The target is an SRCR (scavenger receptor cysteine-rich) domain-containing protein from jawed vertebrates. Its binding site lies mostly on loops and mixes aromatic side chains with acidic and basic ones.

Target sequence: GSPPRRVSQTTPGPTSSNSTVRLIGSTSRCSGRVEIFRNGQWGTVCDDFWSLNNAQVVCQQVGCGRATRALRWAYFGPGSGPIWLDNVQCSGNELSITDCVHGGLGSHNCRHDEDAGVICQGKCIFLF

The binder is a nanobody, starting from: DVQLVESGGGLVHPGGSLRLSCAASGRISNPDSMGWFRQAPGKDREFVAAIELEGDSTYYADSVQGRFTISRDNDKNSVYLQMNSLKPEDTAVYYCAARALLLGDTPIYMRVYWGRGTQVTVSS

Co-folded model of the target and the binder:
């Protein structure tokens, strides 16, 4: 079948500049604490309602394939700085985690002991 | 308000074992997960282990994987941390934490309850 627009490049910039989401705190580039760059700062995501669908969006956004785990309780260590998102509820098909339903930028009742993380299947064996 | 109370800490020689317990002083409505954290002097509090109450999935910090086991009773009021092969690096105050939904107004929030901690000291 013909590949649909799904293989097409999203034009530069709407949700994923090259520095908008990163995974930190692991030896694998495809697992770690989820951090989002906004307003000149890296910040974290609170793990309230953190689900495999949320992890799926992050894993695809960072080019690491399917999510295998959504991790809570700062599994990969606490971050610092702002907590950008809370109550994130992705369907799993969004292009960026910031396109998912959430509680409003910077709106949270969290601490960094609650930073969300992911494990993706795209470990060292995926070429990006 | 609900209080979490840890017990089972103490002094132990390297290679020894301890079992920590955490009990809630009252009922936690709509519990979601429970976990253990620790804080050594001069360091940030760090994650140790967690259990998700739906499905009983567990996960552990790399530094304790294979040595520590988190578990809970069927009554859901208590969580335990079995700590084996203890090392001096495990010396810390260990805190129990529990997360539960706060049903009520929108948006729905979660609340985290923290215990006051129990000291674990591993030394010869």
């Amino acid at each position: 079948g013909s590949p649909p627009r799904r293989v097409s490049q999203t034009t530069p910039g709407p949700t994923s500049s090259n520095s908008t989401v990163r995974l930190i705190g692991s030896t694998s580039r495809c697992s770690g604490r989820v951090e989002i760059f906004r307003n000149g700062q890296w910040g974290t995501v609170c793990d309230d309602f953190w689900s495999l669908n949320n992890a799926q969006v992050v894993c695809q956004q960072v080019g690491c394939g399917r999510a295998t785990r959504a991790l809570r309780w700062a599994y990969f260590g606490p971050g610092s700085g702002p907590i950008w998102l809370d109550n994130v509820q992705c369907s799993g098909n969004e292009l960026s985690i910031t396109d998912c339903v959430h509680g409003g930028l910077g709106s949270h009742n969290c601490r960094h002991d609650e930073d969300a993380g992911v494990i993706c299947q795209g470990k060292c064996i995926f070429l990006f | 308000d609900v209080q979490l109370v840890e017990s089972g800490g103490g002094l132990v020689h390297p290679g020894g074992s301890l079992r920590l317990s955490c009990a809630a002083s009252g009922r936690i409505s709509n519990p979601d997960s429970m976990g253990w954290f620790r804080q050594a002097p001069g360091k940030d509090r760090e994650f140790v282990a967690a259990i998700e109450l739906e499905g009983d999935s567990t996960y552990y910090a790399d530094s304790v994987q294979g040595r520590f086991t988190i578990s809970r009773d069927n009554d859901k009021n208590s969580v335990y941390l079995q700590m084996n092969s203890l090392k001096p690096e495990d010396t810390a105050v260990y805190y129990c934490a529990a997360r539960a939904l706060l049903l009520g107004d929108t948006p729905i929030y979660m609340r985290v309850y923290w215990g006051r901690g129990t000291q674990v000291t591993v030394s010869s």

Numbering runs sequentially along each chain, without an antibody scheme, and mutations always refer to the binder. All structures and effects on binding here are a model's predictions, and none has been measured.

The first step pairs I28T in CDR1 with M110Q in CDR3. Ile28 has no steady target contact, while Met110 rests against target Asp48 and Phe49. Is predicted binding better, worse or the same?

Result: Better, and both mutations are carried forward. Gln110 keeps the packing and adds a hydrogen bond to the backbone of target Phe49, while Thr28 stays out of contact. The new bond may help, but neither mutation is tested alone.

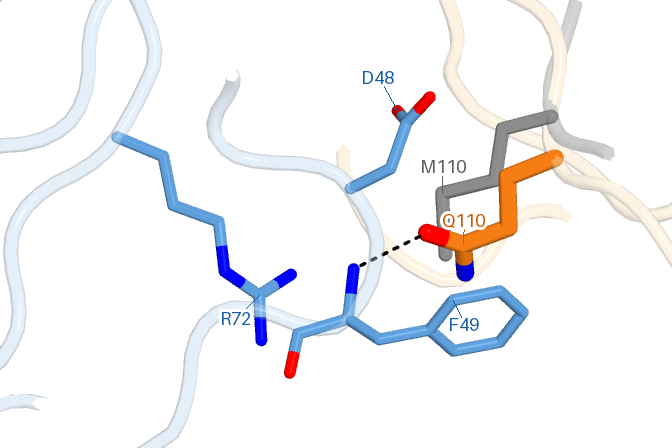
M110Q beside target Asp48, Phe49 and Arg72, with the old side chain gray, the new one orange and target residues blue. The close-ups each come from a single predicted structure, whose polar contacts are dashed; some don't hold up in repeat predictions, and the text doesn't count them.

Next comes R99K in CDR3. Arg99 forms salt bridges with target Asp47, Asp48 and Glu114, lying against Trp73 and near the like-charged Arg72. Is modelled binding worse or better?

Result: Better, so Lys99 joins the running best. It keeps those bridges and adds packing on target Asp47 and Arg72. Its compact charged tip probably fits among the acids more easily than arginine's broad one.

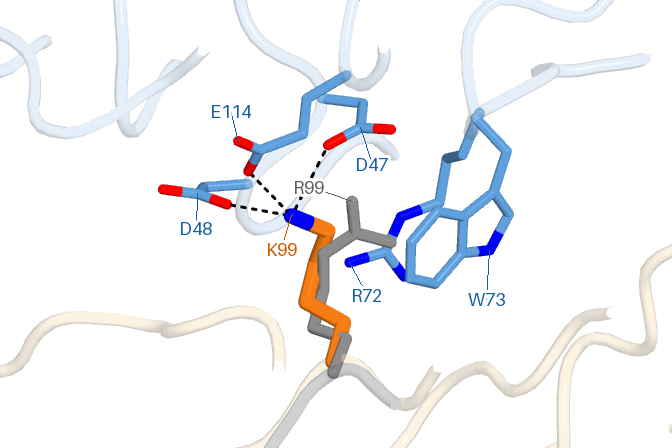
R99K among target Asp47, Asp48, Arg72, Trp73 and Glu114.

A97M and K99M come together in CDR3. Ala97 touches target Trp73, and Lys99 bridges the acidic cluster. Does predicted binding go up, go down or stay flat?

Result: Far down, and the pair is dropped. The model cannot place this variant reliably. Lost charge or crowding at Trp73 could be responsible.

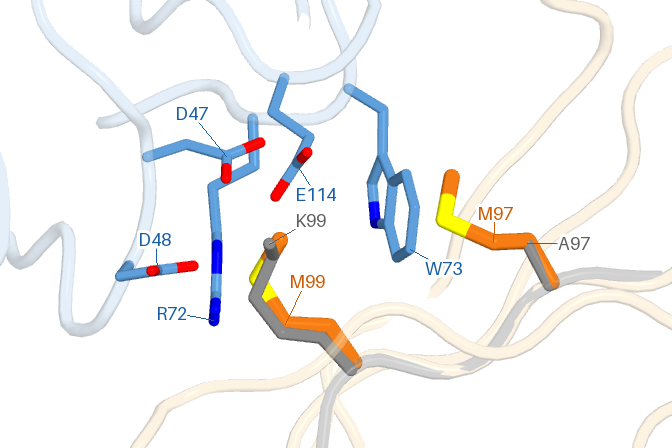
A97M and K99M laid onto the earlier design's pose, near target Asp47, Asp48, Arg72, Trp73 and Glu114.

V112A shrinks a CDR3 residue that meets target Trp73 and Glu114. What is the computed effect on binding?

Result: Positive, and Ala112 enters the running best. It keeps both contacts, and the binder's Trp114 now reaches target Trp73. The smaller side chain may let the surfaces settle closer.

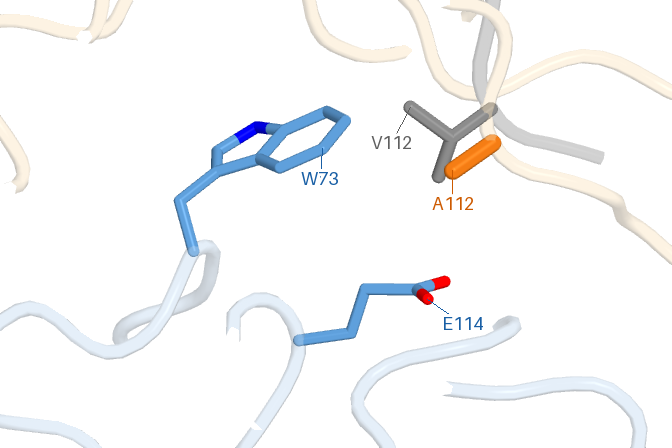
V112A beside target Trp73 and Glu114.

Y109L replaces a CDR3 ring that leans on target Asn87. Is the variant predicted to bind better, worse or the same as the running best?

Result: About the same, so Tyr109 stays. Leucine only grazes target Phe49 and Asn87, which suggests the ring's contact contributes little.

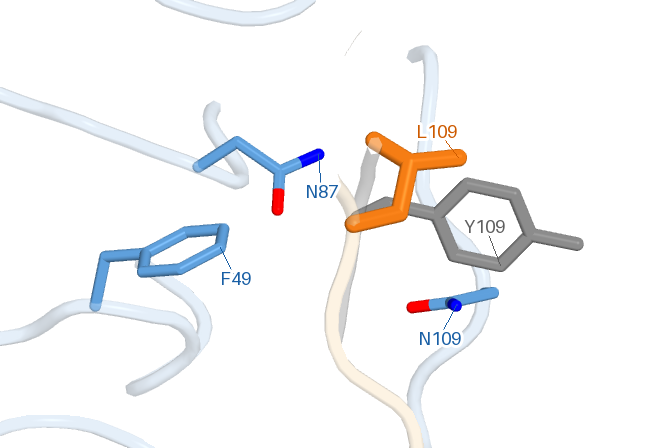
Y109L near target Phe49, Asn87 and Asn109.

K99I puts a branched hydrocarbon in place of the lysine that pairs with target Asp47, Asp48 and Glu114. Is expected binding worse or better?

Result: Far worse, and Lys99 is kept. No dependable binding arrangement emerges. Isoleucine cannot form salt bridges, so it would probably leave the acids covered without a countercharge.

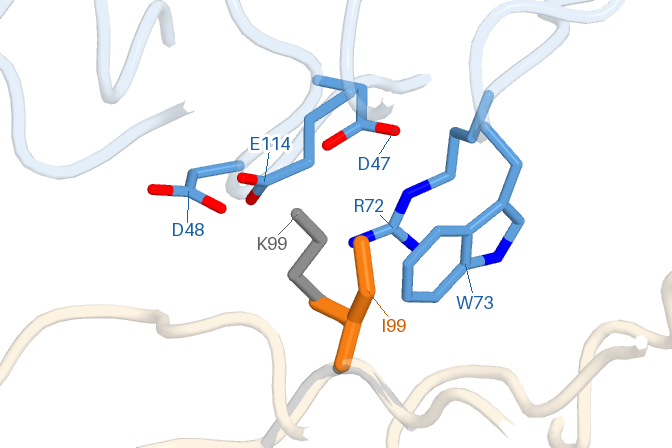
K99I laid onto the earlier design's pose, near target Asp47, Asp48, Arg72, Trp73 and Glu114.

K99R returns arginine to that acidic cluster, now with Ala112 present. Up, down or flat for predicted binding?

Result: Far down, so lysine remains. Arg99 makes the same salt bridges and even adds packing, so the contacts do not readily explain the size of the drop. Its larger head may sit poorly beside the positive target Arg72; charge alone appears insufficient.

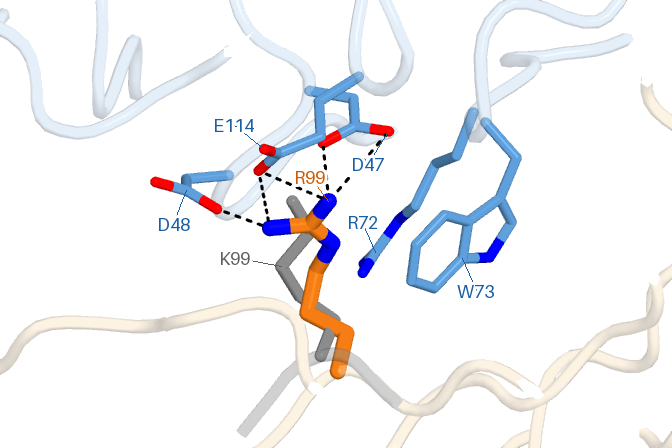
K99R among target Asp47, Asp48, Arg72, Trp73 and Glu114.

I108P alters a CDR3 residue that only brushes target Phe49. What is the modelled effect on binding?

Result: Roughly neutral, and it is not adopted. Proline makes equally faint contact, and the loop seems to tolerate its rigidity.

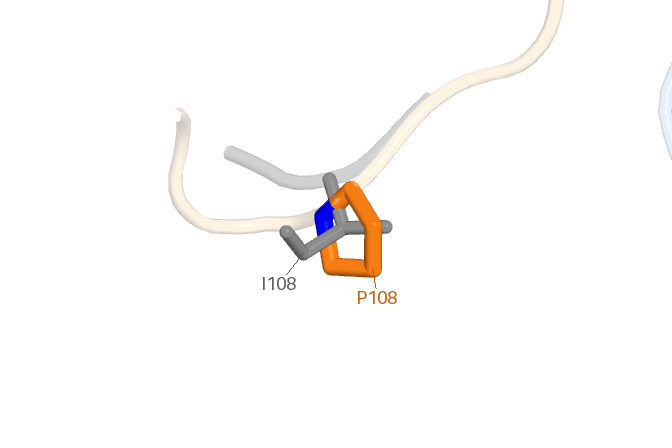
I108P, with no target residue close enough to draw.

E52W and Y59V both fall in CDR2. Glu52 forms a salt bridge with target Arg72. Tyr59 lies against target Leu71 and Tyr75 and hydrogen-bonds to the Arg72 backbone. Is predicted binding better, worse or the same?

Result: Far worse, and both are discarded. Trp52 covers target Leu71 and Arg72 without balancing the charge, and Val59 reaches only Tyr75. The binder's Gln110 also loses hydrogen bonds to target Phe49 and Arg72. Dismantling this polar network is a likely cause, though the mutations' shares cannot be separated.

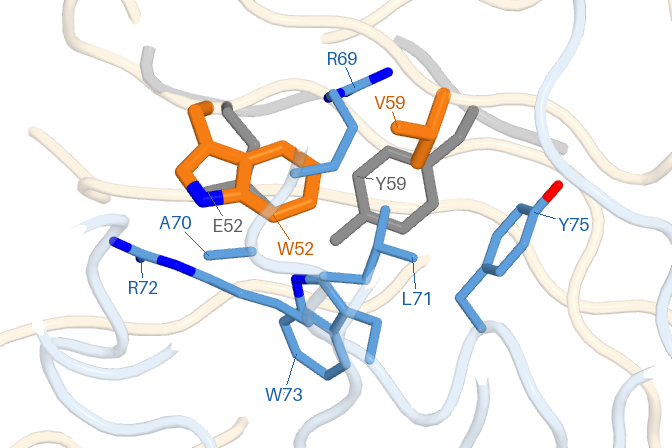
E52W and Y59V near target Arg69, Ala70, Leu71, Arg72, Trp73 and Tyr75.

T58P changes a CDR2 residue in glancing contact with target Arg69. Is computed binding worse or better?

Result: Neither; it is about unchanged, and Thr58 stays. Proline makes no lasting contact, while the backbone of binder Ser57 gains a hydrogen bond to Arg69. This edge seems forgiving.

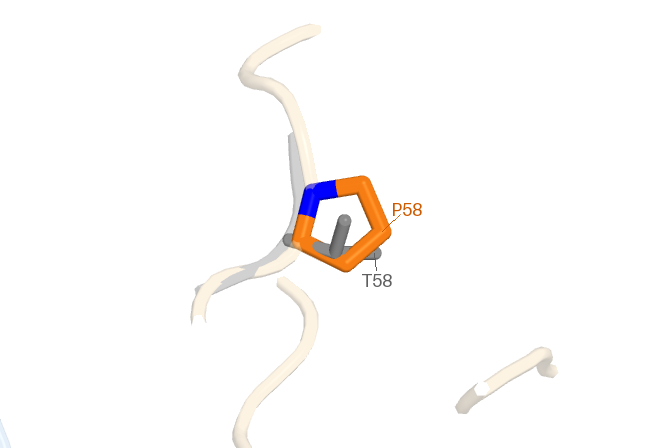
T58P, with no target residue near enough to be shown.

Q110F swaps an amide for a ring. Gln110 packs against target Asp48 and Phe49, and its side chain hydrogen-bonds to Arg72 and the Phe49 backbone. Does predicted binding rise, fall or hold flat?

Result: It falls, so Gln110 is retained. Phenylalanine keeps the packing but cannot make those bonds, and binder Leu101 loses its hold on Phe49. Like the first step, this suggests that a polar tip suits the spot.

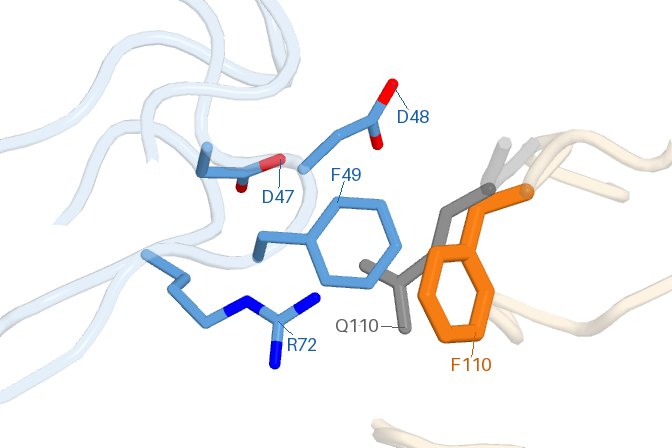
Q110F beside target Asp47, Asp48, Phe49 and Arg72.

D32I removes a CDR1 acid that forms a salt bridge with target Arg72. What is the expected effect on binding?

Result: About neutral, and the running best stands. Isoleucine scarcely reaches Arg72, and binder Gln110 also loses its bond to that residue. Binder Glu52 may be partner enough for the arginine.

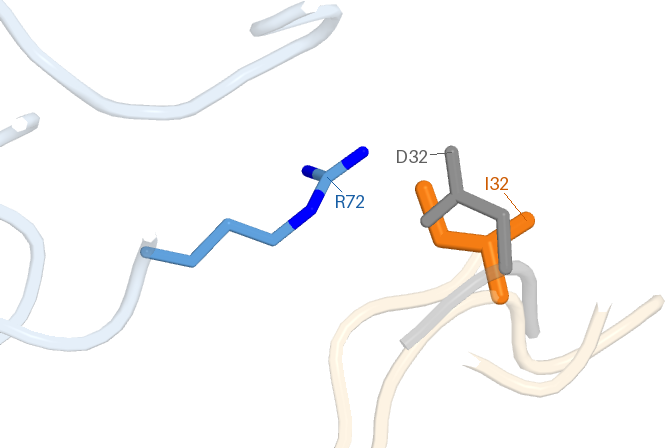
D32I near target Arg72.

S33V changes the neighbouring CDR1 residue, which both touches and hydrogen-bonds to target Trp73. Is modelled binding better, worse or the same?

Result: Worse, so Ser33 stays. Valine presses against target Arg72 and Trp73 but has no hydroxyl. The extra packing apparently cannot make up for the lost hydrogen bond.

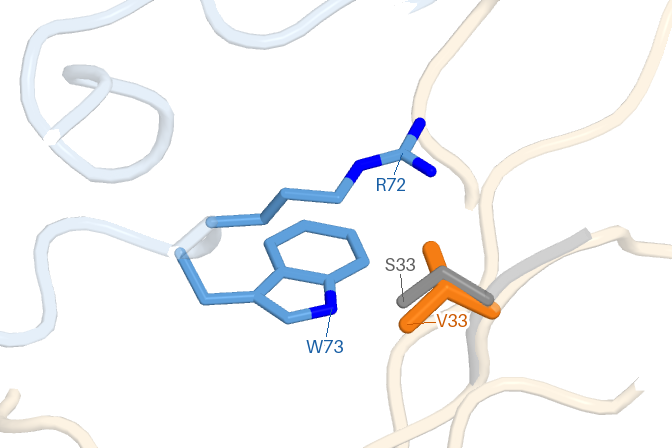
S33V beside target Arg72 and Trp73.

L101I moves the branch point of a CDR3 side chain that rests on target Phe49. Is predicted binding worse or better?

Result: Neither, and Leu101 remains. Isoleucine has no steady target contact, and binder Trp114 slips off target Trp73. Both contacts appear dispensable here.

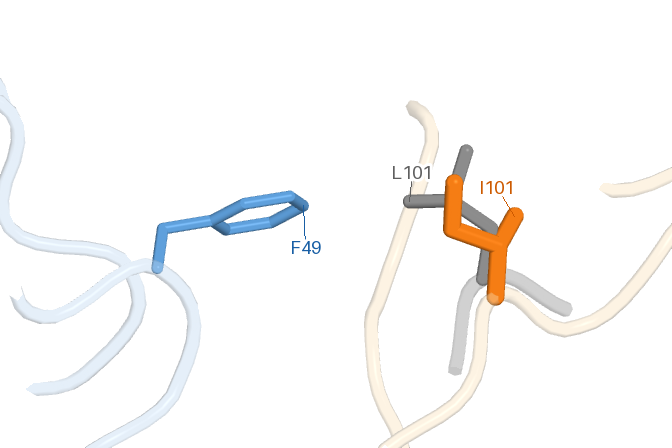
L101I near target Phe49.

S57Y enlarges a CDR2 residue that just skims target Arg69. Up, down or flat for computed binding?

Result: Essentially flat, so it is set aside. Tyrosine hydrogen-bonds to Arg69 and lies against both it and target Leu71. Added contact at this edge seems to earn little.

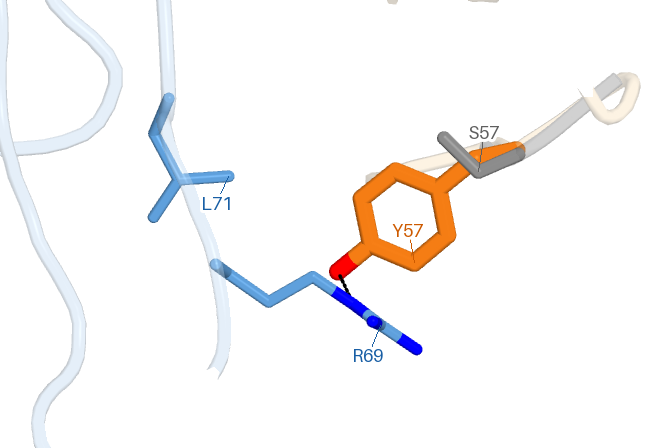
S57Y beside target Arg69 and Leu71.

S57D puts an acid in place of the same serine, within reach of target Arg69. What is the predicted effect on binding?

Result: Close to neutral, and Ser57 is kept. A salt bridge forms, and binder Tyr59 now touches Arg69 too. If this edge is exposed, water may solvate both charges about as well as they satisfy each other.

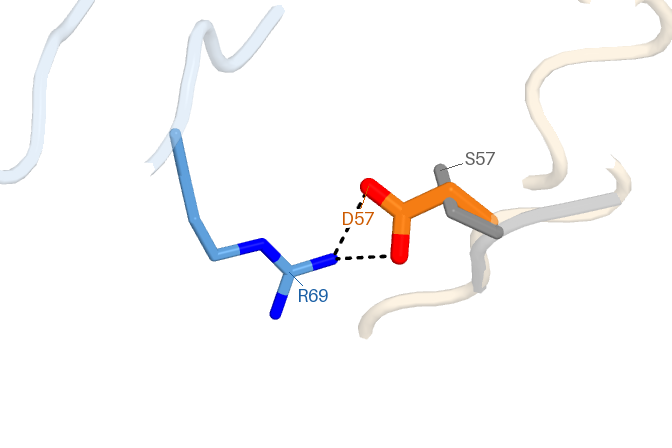
S57D beside target Arg69.

A112R places a long, positive side chain where alanine meets target Trp73 and Glu114. Is the variant expected to bind better, worse or the same?

Result: Worse, so Ala112 stays. Arginine forms salt bridges with target Asp113 and Glu114, but the binder's framework residues Phe37 and Arg45 lose their contacts with Asp113. Since alanine also outperforms valine, room probably matters more here than charge pairing.

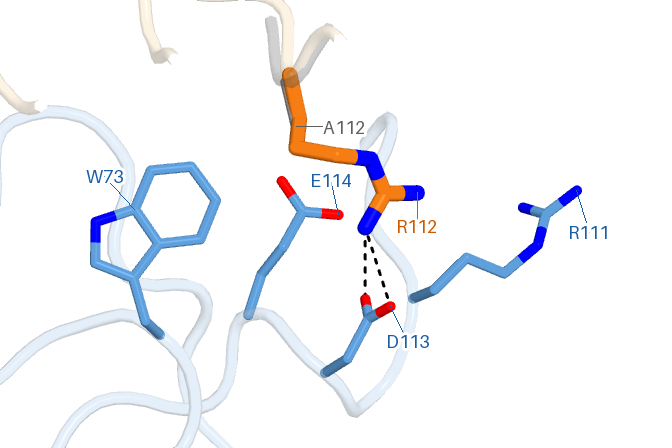
A112R among target Trp73, Arg111, Asp113 and Glu114.

The overall best design carries I28T, R99K, M110Q and V112A. It is predicted to bind far better than the starting nanobody, with a confidently modelled interface.

Final sequence: DVQLVESGGGLVHPGGSLRLSCAASGRTSNPDSMGWFRQAPGKDREFVAAIELEGDSTYYADSVQGRFTISRDNDKNSVYLQMNSLKPEDTAVYYCAAKALLLGDTPIYQRAYWGRGTQVTVSS

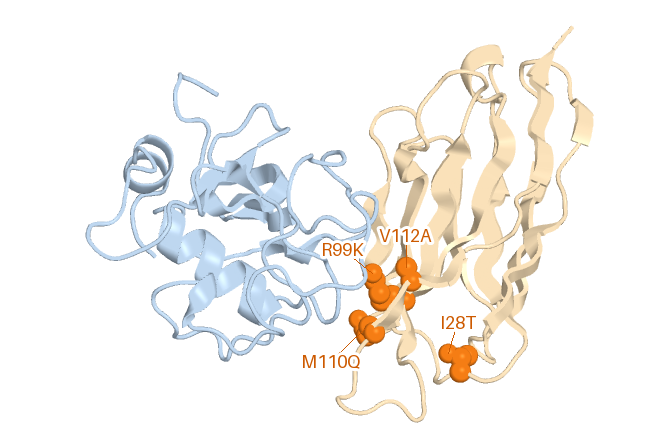
The final complex, with the target pale blue, the binder pale orange and side chains that differ from the start as orange spheres.

The predictions favor a binder that surrounds target Trp73 and pairs with the charges beside it. Binder Phe37, Phe47, Ala97 and Trp114 enclose that ring, with a small hydrogen-bonding serine at 33 and a small alanine at 112. Position 99 wants lysine specifically, facing target Asp47, Asp48 and Glu114. Position 110 suits glutamine, which bonds to target Arg72 and the Phe49 backbone. Binder Glu52 and Tyr59 are best kept for their hold on target Leu71, Arg72 and Tyr75, although they are tested only together.

Binder positions 32, 57, 58, 101, 108 and 109 accept the mutations tried with little predicted change. The changes to avoid are arginine or a hydrophobic residue at 99, extra bulk at 112, and nonpolar replacements for the hydrogen-bonding side chains at 33 and 110.